Editing an antibody against a molybdopterin synthase sulfur carrier subunit

The surface covered by this antibody Fv was a largely hydrophobic stretch of strands, bordered by loops and the C-terminal tail, on a bacterial molybdopterin synthase sulfur carrier subunit. Every structure and outcome here was computed, and none was measured in an experiment.

Target: MNAKVRVLFFGRLKDVTGLEEIYISDVKDVESLKKLLFVKFPKLSQEKFSVAINYEIIFGNENLKDNDEIALIPPVSGG

Starting antibody: VH: QVQLVETGGGLVQPGGSLRLSCEASEITLSDYYMTWVRQAPGKGLEWVSLIAEKRPVALSDSLKGRFTVSRDNSKNTMNLEMNSLRAGDTAVYYCARISELSYFTIDVWGQGTTVTVSS VL: AIQLTQSPSSLSASVGDRVTITCQATHDIDNHFNWYQQKPGKAPKLLIYDASNLQTGVPSRFSGSGFGTTFTFTISSLQPEDIATYFCHQGYTPPSIFGPGTKVEIK

Predicted starting complex, target first:
Amino acid sequence: MNAKVRVLFFGRLKDVTGLEEIYISDVKDVESLKKLLFVKFPKLSQEKFSVAINYEIIFGNENLKDNDEIALIPPVSGG
Amino acid sequence: QVQLVETGGGLVQPGGSLRLSCEASEITLSDYYMTWVRQAPGKGLEWVSLIAEKRPVALSDSLKGRFTVSRDNSKNTMNLEMNSLRAGDTAVYYCARISELSYFTIDVWGQGTTVTVSS
Amino acid sequence: AIQLTQSPSSLSASVGDRVTITCQATHDIDNHFNWYQQKPGKAPKLLIYDASNLQTGVPSRFSGSGFGTTFTFTISSLQPEDIATYFCHQGYTPPSIFGPGTKVEIK
Repeated sequence: MNAKVRVLFFGRLKDVTGLEEIYISDVKDVESLKKLLFVKFPKLSQEKFSVAINYEIIFGNENLKDNDEIALIPPVSGG
Repeated sequence: QVQLVETGGGLVQPGGSLRLSCEASEITLSDYYMTWVRQAPGKGLEWVSLIAEKRPVALSDSLKGRFTVSRDNSKNTMNLEMNSLRAGDTAVYYCARISELSYFTIDVWGQGTTVTVSS
Repeated sequence: AIQLTQSPSSLSASVGDRVTITCQATHDIDNHFNWYQQKPGKAPKLLIYDASNLQTGVPSRFSGSGFGTTFTFTISSLQPEDIATYFCHQGYTPPSIFGPGTKVEIK
């Protein structure tokens, strides 16, 4: 079964997507989620960000569960 | 000058709880990424948490489930709730601000508040 | 996660000496590397950000360089008030990771 998750956009990513959050259904893992998000928000693919699942920073691909909260955390960029 | 002041440290027995607060002068904390960093006696600096804008974003994996972070916008404060404390949590706890000009650079540190966990 | 090493762990030098501290990261972090000074009993203080930029109010005898994985910090002429522990820090991505520190003393 694929998951329904809540994605949170911080910093400049709110401007890039026009949203503070979005719910995404039918996703299996973080890499699949990123692909969906990049299709929906093409400019997002040009942004640097870290990923946290339920307050835990992750570094690779992780499976997603229903109601996971996925934070996309961009660096502060002054230039 | 921007200043960060931590309060709430003290002596507590193992298994106990403490609530640390960080108050800022001259800035609105919710405009910044903020972080808690701790330092055990004679040891290095250990990251505890990252707080973005209006909510906590990440916590150190080893502290998840025992510590939580919150903000009080009405008081311009950031809090660290510490539960199930252990001797290994003895440290000076610093509140710190992430610079607006550089990725995740810490540019302002508080003075620290000391937590001692001892029977 | 990005890990840092820092050398030397301690050093003792005379007033006026040039002091160099080196840190290495396990991953390429471009120039997002910072240096902090911590005097006994005090909070850390930012000296150098993004490898080579001097923070406002920091004396010009402090400098830094590096890119990618290897970074150096230099005090061109050590002063008595520079007795402290110096920490390197990667600011490229969370979590914040600090080097183990270098204790600098005057002999």

Residues are numbered sequentially along each chain, not by an antibody convention. Each mutant was built on, and compared with, the best design so far, called the template.

The first mutant carried heavy-chain Glu100Asp and Ser102Gly in CDR-H3, where both old residues grazed target Val76. It ranked worse. Asp100 hydrogen-bonded to target Ser77 and no loss of contact explained the result, though glycine may have loosened the loop.

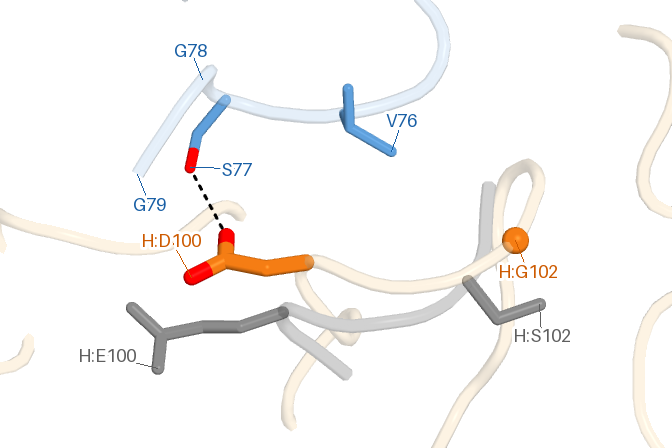
Heavy-chain Glu100Asp and Ser102Gly near target Val76 to Gly79, with old side chains gray, new ones orange and target residues blue. Here and below, any dashes link polar atoms that lie close in one sampled model; the text goes by what most predictions agree on, which may be fewer bonds.

Heavy-chain Tyr33His was paired with Ala58Asp. Tyr33, in CDR-H1, lay against target Ile73 and Val76 and hydrogen-bonded to the backbone of Pro74, while Ala58, in CDR-H2, rested on target Ile57. The pair came out far behind in the prediction, with no reliable binding mode. Histidine may have been too short to reach the backbone, or aspartate unwelcome against a hydrocarbon side chain.

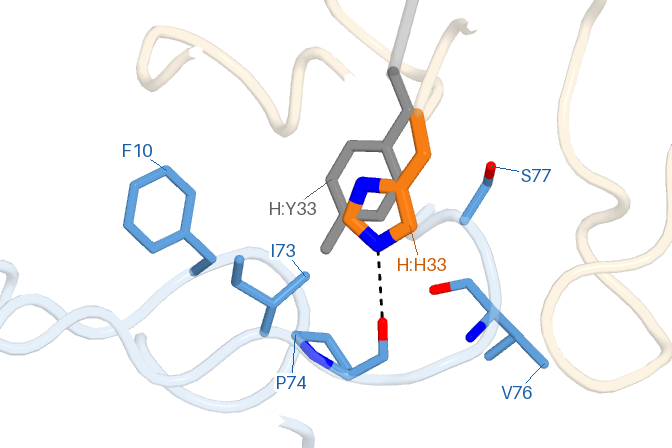
Heavy-chain Tyr33His near target Ile73, Pro74 and Val76.

Next came heavy-chain Phe104Val and light-chain Thr93Gln. Phe104 covered target Ile73 and Pro75, and Thr93, in CDR-L3, hydrogen-bonded to target Ser50. The calculation strongly disfavored this mutant and could not place it with confidence. Shrinking the ring plausibly left hydrophobic surface uncovered, but the glutamine could also have contributed.

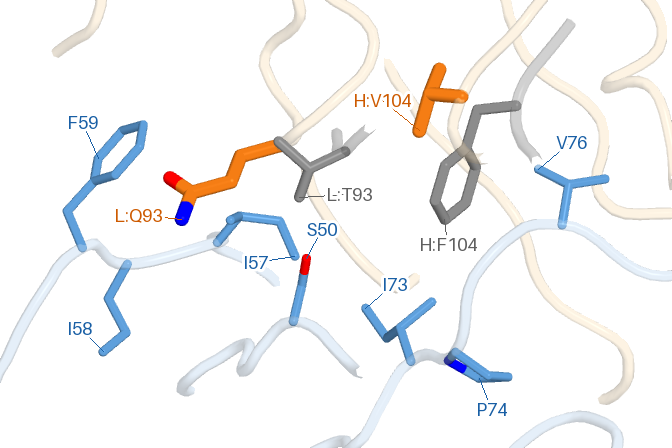
Heavy-chain Phe104Val and light-chain Thr93Gln near target Ser50, Ile73 and Pro74.

Heavy-chain Tyr33Leu and Glu100Tyr replaced the ring on target Ile73 and Val76 and the acid skimming Val76 and Gly78. Together they were predicted to be very harmful, and no dependable complex emerged. A leucine side chain cannot hydrogen-bond to the target backbone, although crowding by Tyr100 was another possible cause.

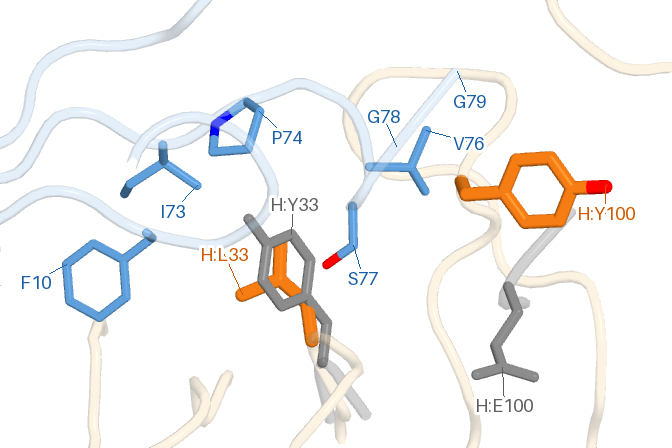
Heavy-chain Tyr33Leu and Glu100Tyr near target Ile73, Pro74 and Val76 to Gly79.

Another mutant combined heavy-chain Glu53Val and Ser99Thr. Glu53, in CDR-H2, formed a salt bridge with target Lys14 and a hydrogen bond to the Gly11 backbone, whereas Ser99 only brushed target Val76. It ranked far worse, and its placement was uncertain. Valine could keep neither polar interaction, which probably mattered in this binding mode.

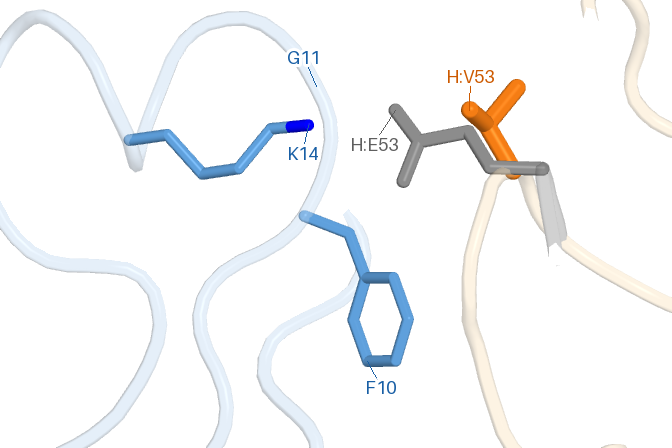
Heavy-chain Glu53Val, laid onto the template's pose, near target Phe10, Gly11 and Lys14.

Heavy-chain Pro56Leu changed a CDR-H2 residue resting on target Tyr55, and light-chain Thr93Glu changed the partner of target Ser50. This mutant came out far ahead in the prediction and became the template. Leu56 reached across target Phe10, Tyr55, Ala71 and Ile73, and Glu93 formed a salt bridge with target Lys48. The antibody shifted, so that heavy-chain Asp31 and Tyr33 gained contacts along the tail while Glu53 lost its bonds to target Gly11 and Lys14. Filling a hydrophobic patch and pairing opposite charges were both plausible gains, and their shares could not be separated.

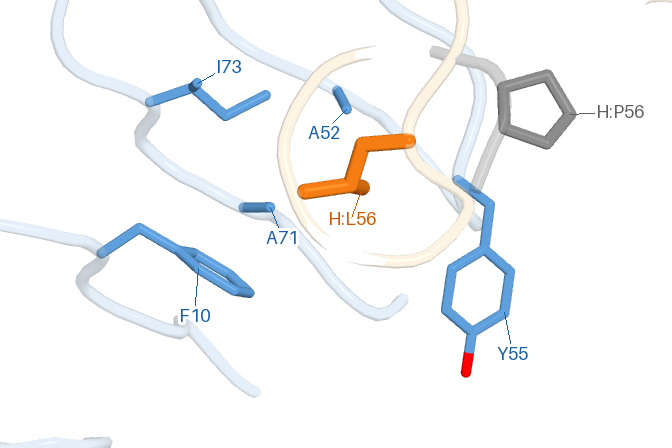
Heavy-chain Pro56Leu, with the old binder laid onto the new pose, near target Phe10, Tyr55, Ala71 and Ile73.

Heavy-chain Tyr33Trp and Leu50Phe followed. Tyr33 now hydrogen-bonded to the backbone of target Pro74 and Val76 and packed along the tail, while Leu50 made glancing contact with target Ile57. The mutant was strongly disfavored by the calculation. Phe50 settled against Ile57, but Trp33 kept only its packing on Ile73 and Val76, and heavy-chain Asp31 and Tyr103 lost contacts too. Extra bulk apparently did not make up for the missing hydrogen bonds.

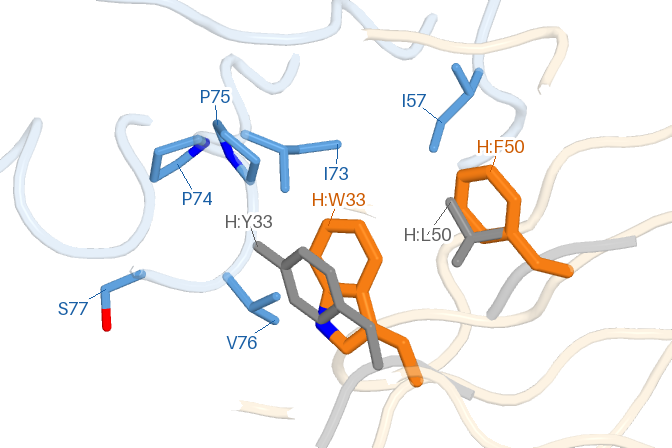
Heavy-chain Tyr33Trp and Leu50Phe near target Ile57 and Ile73 to Ser77.

In CDR-H3, heavy-chain Ser102Arg and Tyr103Ser replaced a small residue beside target Val76 and a ring lying on target Lys48 and Pro75. The prediction put this mutant far behind and gave it no trustworthy orientation. Serine probably could not replace the ring's packing, and arginine may have been hard to accommodate.

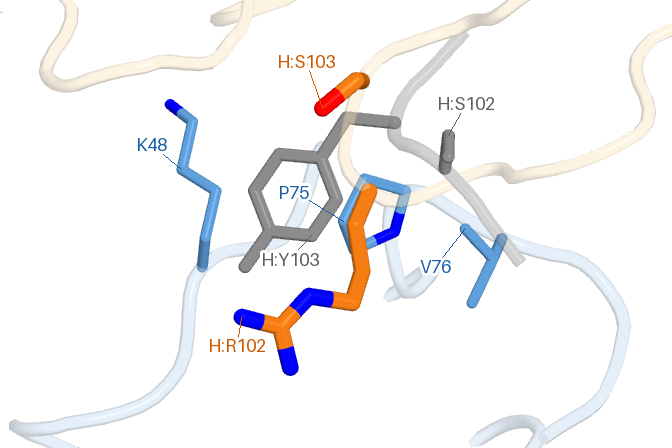
Heavy-chain Ser102Arg and Tyr103Ser, laid onto the template's pose, near target Lys48, Pro75 and Val76.

Heavy-chain Lys54Gly and light-chain Gly91Ala altered residues with no persistent contact to the target. They were predicted to be helpful, and the mutant became the template. Neither new residue made steady contact either, so the interface offered no explanation. An effect on loop shape was possible, since glycine permits turns that other residues resist and alanine restricts them.

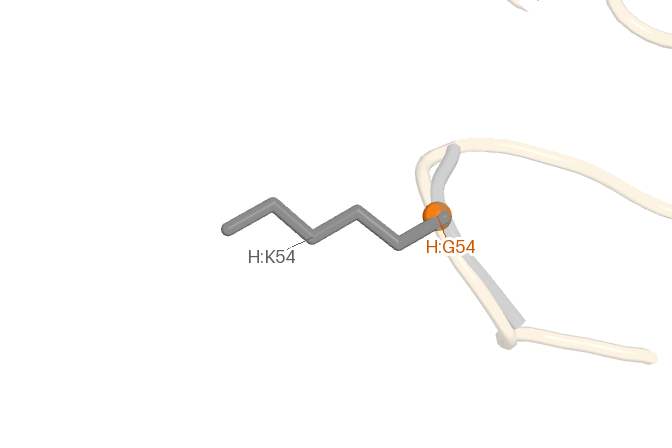
Heavy-chain Lys54Gly, with no target residue close enough to be drawn.

Light-chain Tyr92Asp and Pro95Ala removed side chains that leaned on target Lys48 and Phe59, respectively. The pair was predicted to be harmless but offered no gain, so the template stayed. Asp92 made no lasting contact and Ala95 just brushed target Ile57. New packing by light-chain Glu93 on target Phe59 and by Pro94 on target Ile73 may have compensated.

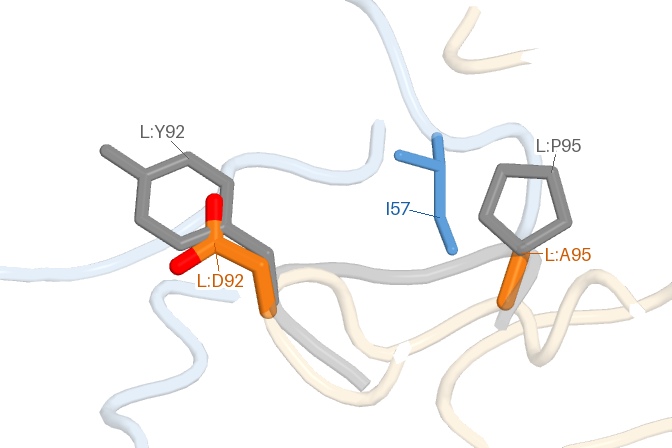
Light-chain Pro95Ala and Tyr92Asp, with the old binder laid onto the new pose, near target Ile57.

Heavy-chain Tyr33Arg came with Val57Tyr. Tyr33 held the target's tail by packing and hydrogen bonds, and Val57 paired its backbone with those of target Tyr55 and Ile57. The mutant ranked better and became the template. Arg33 hydrogen-bonded to the backbone of target Pro74 and Pro75 and lay against Ser77. Tyr57 kept the backbone pairing, packed on target Tyr55 and Glu56, and hydrogen-bonded to Glu56. Either edit could have supplied the gain, but the variants at position 33 together suggested a need for a long donor able to reach the tail's carbonyl oxygens.

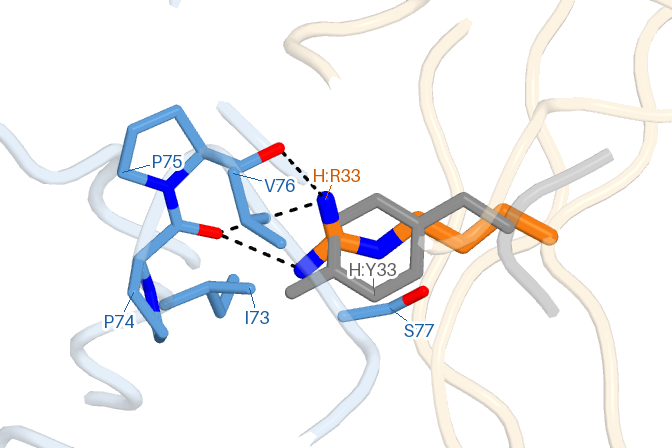
Heavy-chain Tyr33Arg near target Ile73 to Ser77.

Heavy-chain Leu50Arg and light-chain Pro94Thr changed residues in light contact with the target, the former at Ile57 and the latter at Ser50 and Phe59. The calculation heavily disfavored them and found no convincing arrangement of the complex. Such slight contacts explained little, though a charge beside Ile57 or a less rigid CDR-L3 could have been responsible.

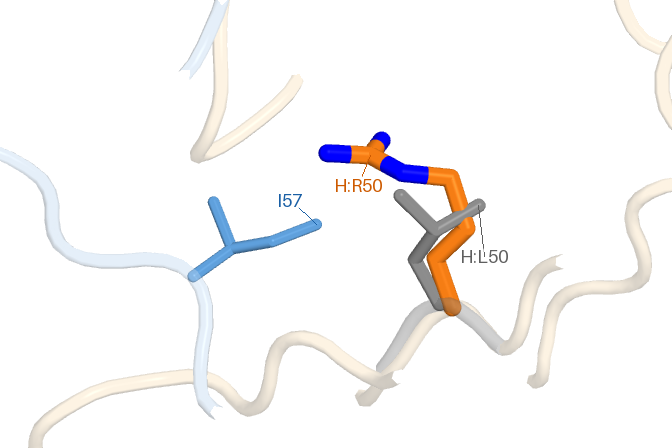
Heavy-chain Leu50Arg, laid onto the template's pose, near target Ile57.

Heavy-chain Arg55Lys and Leu56Lys were then tested. Arg55 packed against and hydrogen-bonded to target Tyr55, and Leu56 occupied the patch around target Phe10 and Ile73. This mutant ranked far worse. Lys55 scarcely reached Tyr55, while Lys56 left Phe10 and Ala71 and hydrogen-bonded to the backbone of target Asn54. Heavy-chain Arg33 also lost part of its hold on the tail. A charged side chain probably suited the hydrophobic patch poorly.

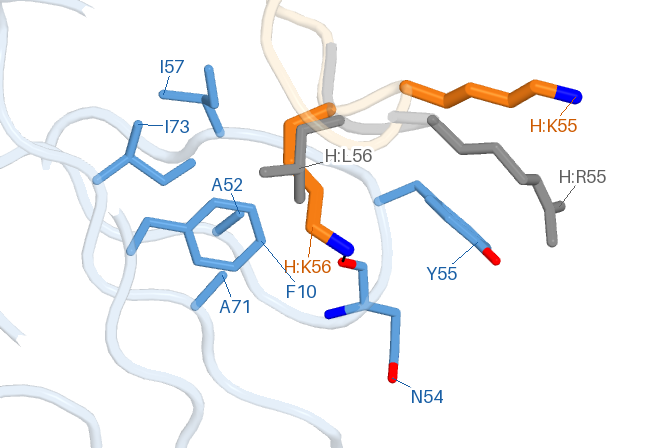
Heavy-chain Leu56Lys and Arg55Lys near target Phe10, Asn54, Tyr55 and Ile73.

Heavy-chain Tyr57Lys and Glu100Phe replaced the ring on target Tyr55 and Glu56 and the acid at the edge of target Val76 and Ser77. They came out behind in the prediction. Phe100 lay against target Gly79, but Lys57 retained only the backbone pairing, and heavy-chain Lys64 lost its salt bridge to target Glu56. A positive charge near that glutamate seemed a poor substitute for the ring's packing and hydrogen bond.

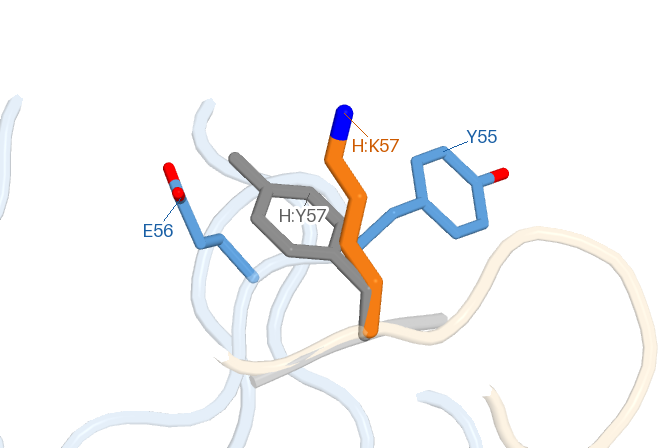
Heavy-chain Tyr57Lys near target Tyr55 and Glu56.

Heavy-chain Arg55His and Leu56Ile altered the residue bonded to target Tyr55 and its neighbor on the hydrophobic patch. The mutant ranked about level with the template, which was retained. His55 hardly met Tyr55, while Ile56 covered target Phe10, Tyr55, Ile57 and Ile73. The arginine's hydrogen bond therefore looked dispensable, which pointed to Lys56 as the likelier problem in the double-lysine mutant.

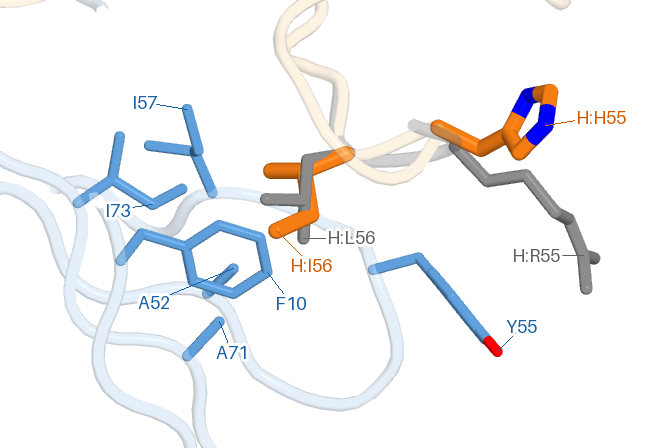
Heavy-chain Arg55His and Leu56Ile near target Phe10, Tyr55, Ile57 and Ile73.

The best design carried heavy-chain Tyr33Arg, Lys54Gly, Pro56Leu and Val57Tyr with light-chain Gly91Ala and Thr93Glu. It ranked far better than the starting antibody, and its interface was predicted with confidence.

Final antibody: VH: QVQLVETGGGLVQPGGSLRLSCEASEITLSDYRMTWVRQAPGKGLEWVSLIAEGRLYALSDSLKGRFTVSRDNSKNTMNLEMNSLRAGDTAVYYCARISELSYFTIDVWGQGTTVTVSS VL: AIQLTQSPSSLSASVGDRVTITCQATHDIDNHFNWYQQKPGKAPKLLIYDASNLQTGVPSRFSGSGFGTTFTFTISSLQPEDIATYFCHQAYEPPSIFGPGTKVEIK

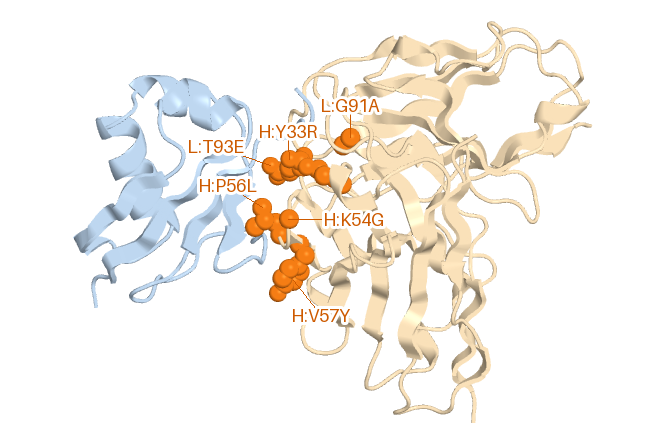
The final complex, with the target pale blue, the antibody pale orange and side chains that differ from the start as orange spheres.

For this target, the predictions favored a branched hydrophobic side chain at heavy-chain 56, on the patch formed by target Phe10, Tyr55 and Ile73. They favored tyrosine at heavy-chain 57, pairing backbones with the target and engaging its Glu56, and a long hydrogen-bond donor at heavy-chain 33, reaching the tail's backbone. The favored designs also kept aromatic rings at heavy-chain 103 and 104 over target Pro75 and placed glutamate at light-chain 93 opposite target Lys48. Because edits came in pairs, each preference remained an inference. The calculation disfavored mutants that shrank those rings, gave up the hydrogen bonds from position 33, or put charges at heavy-chain 50, 56 or 58, against the target's hydrophobic surface.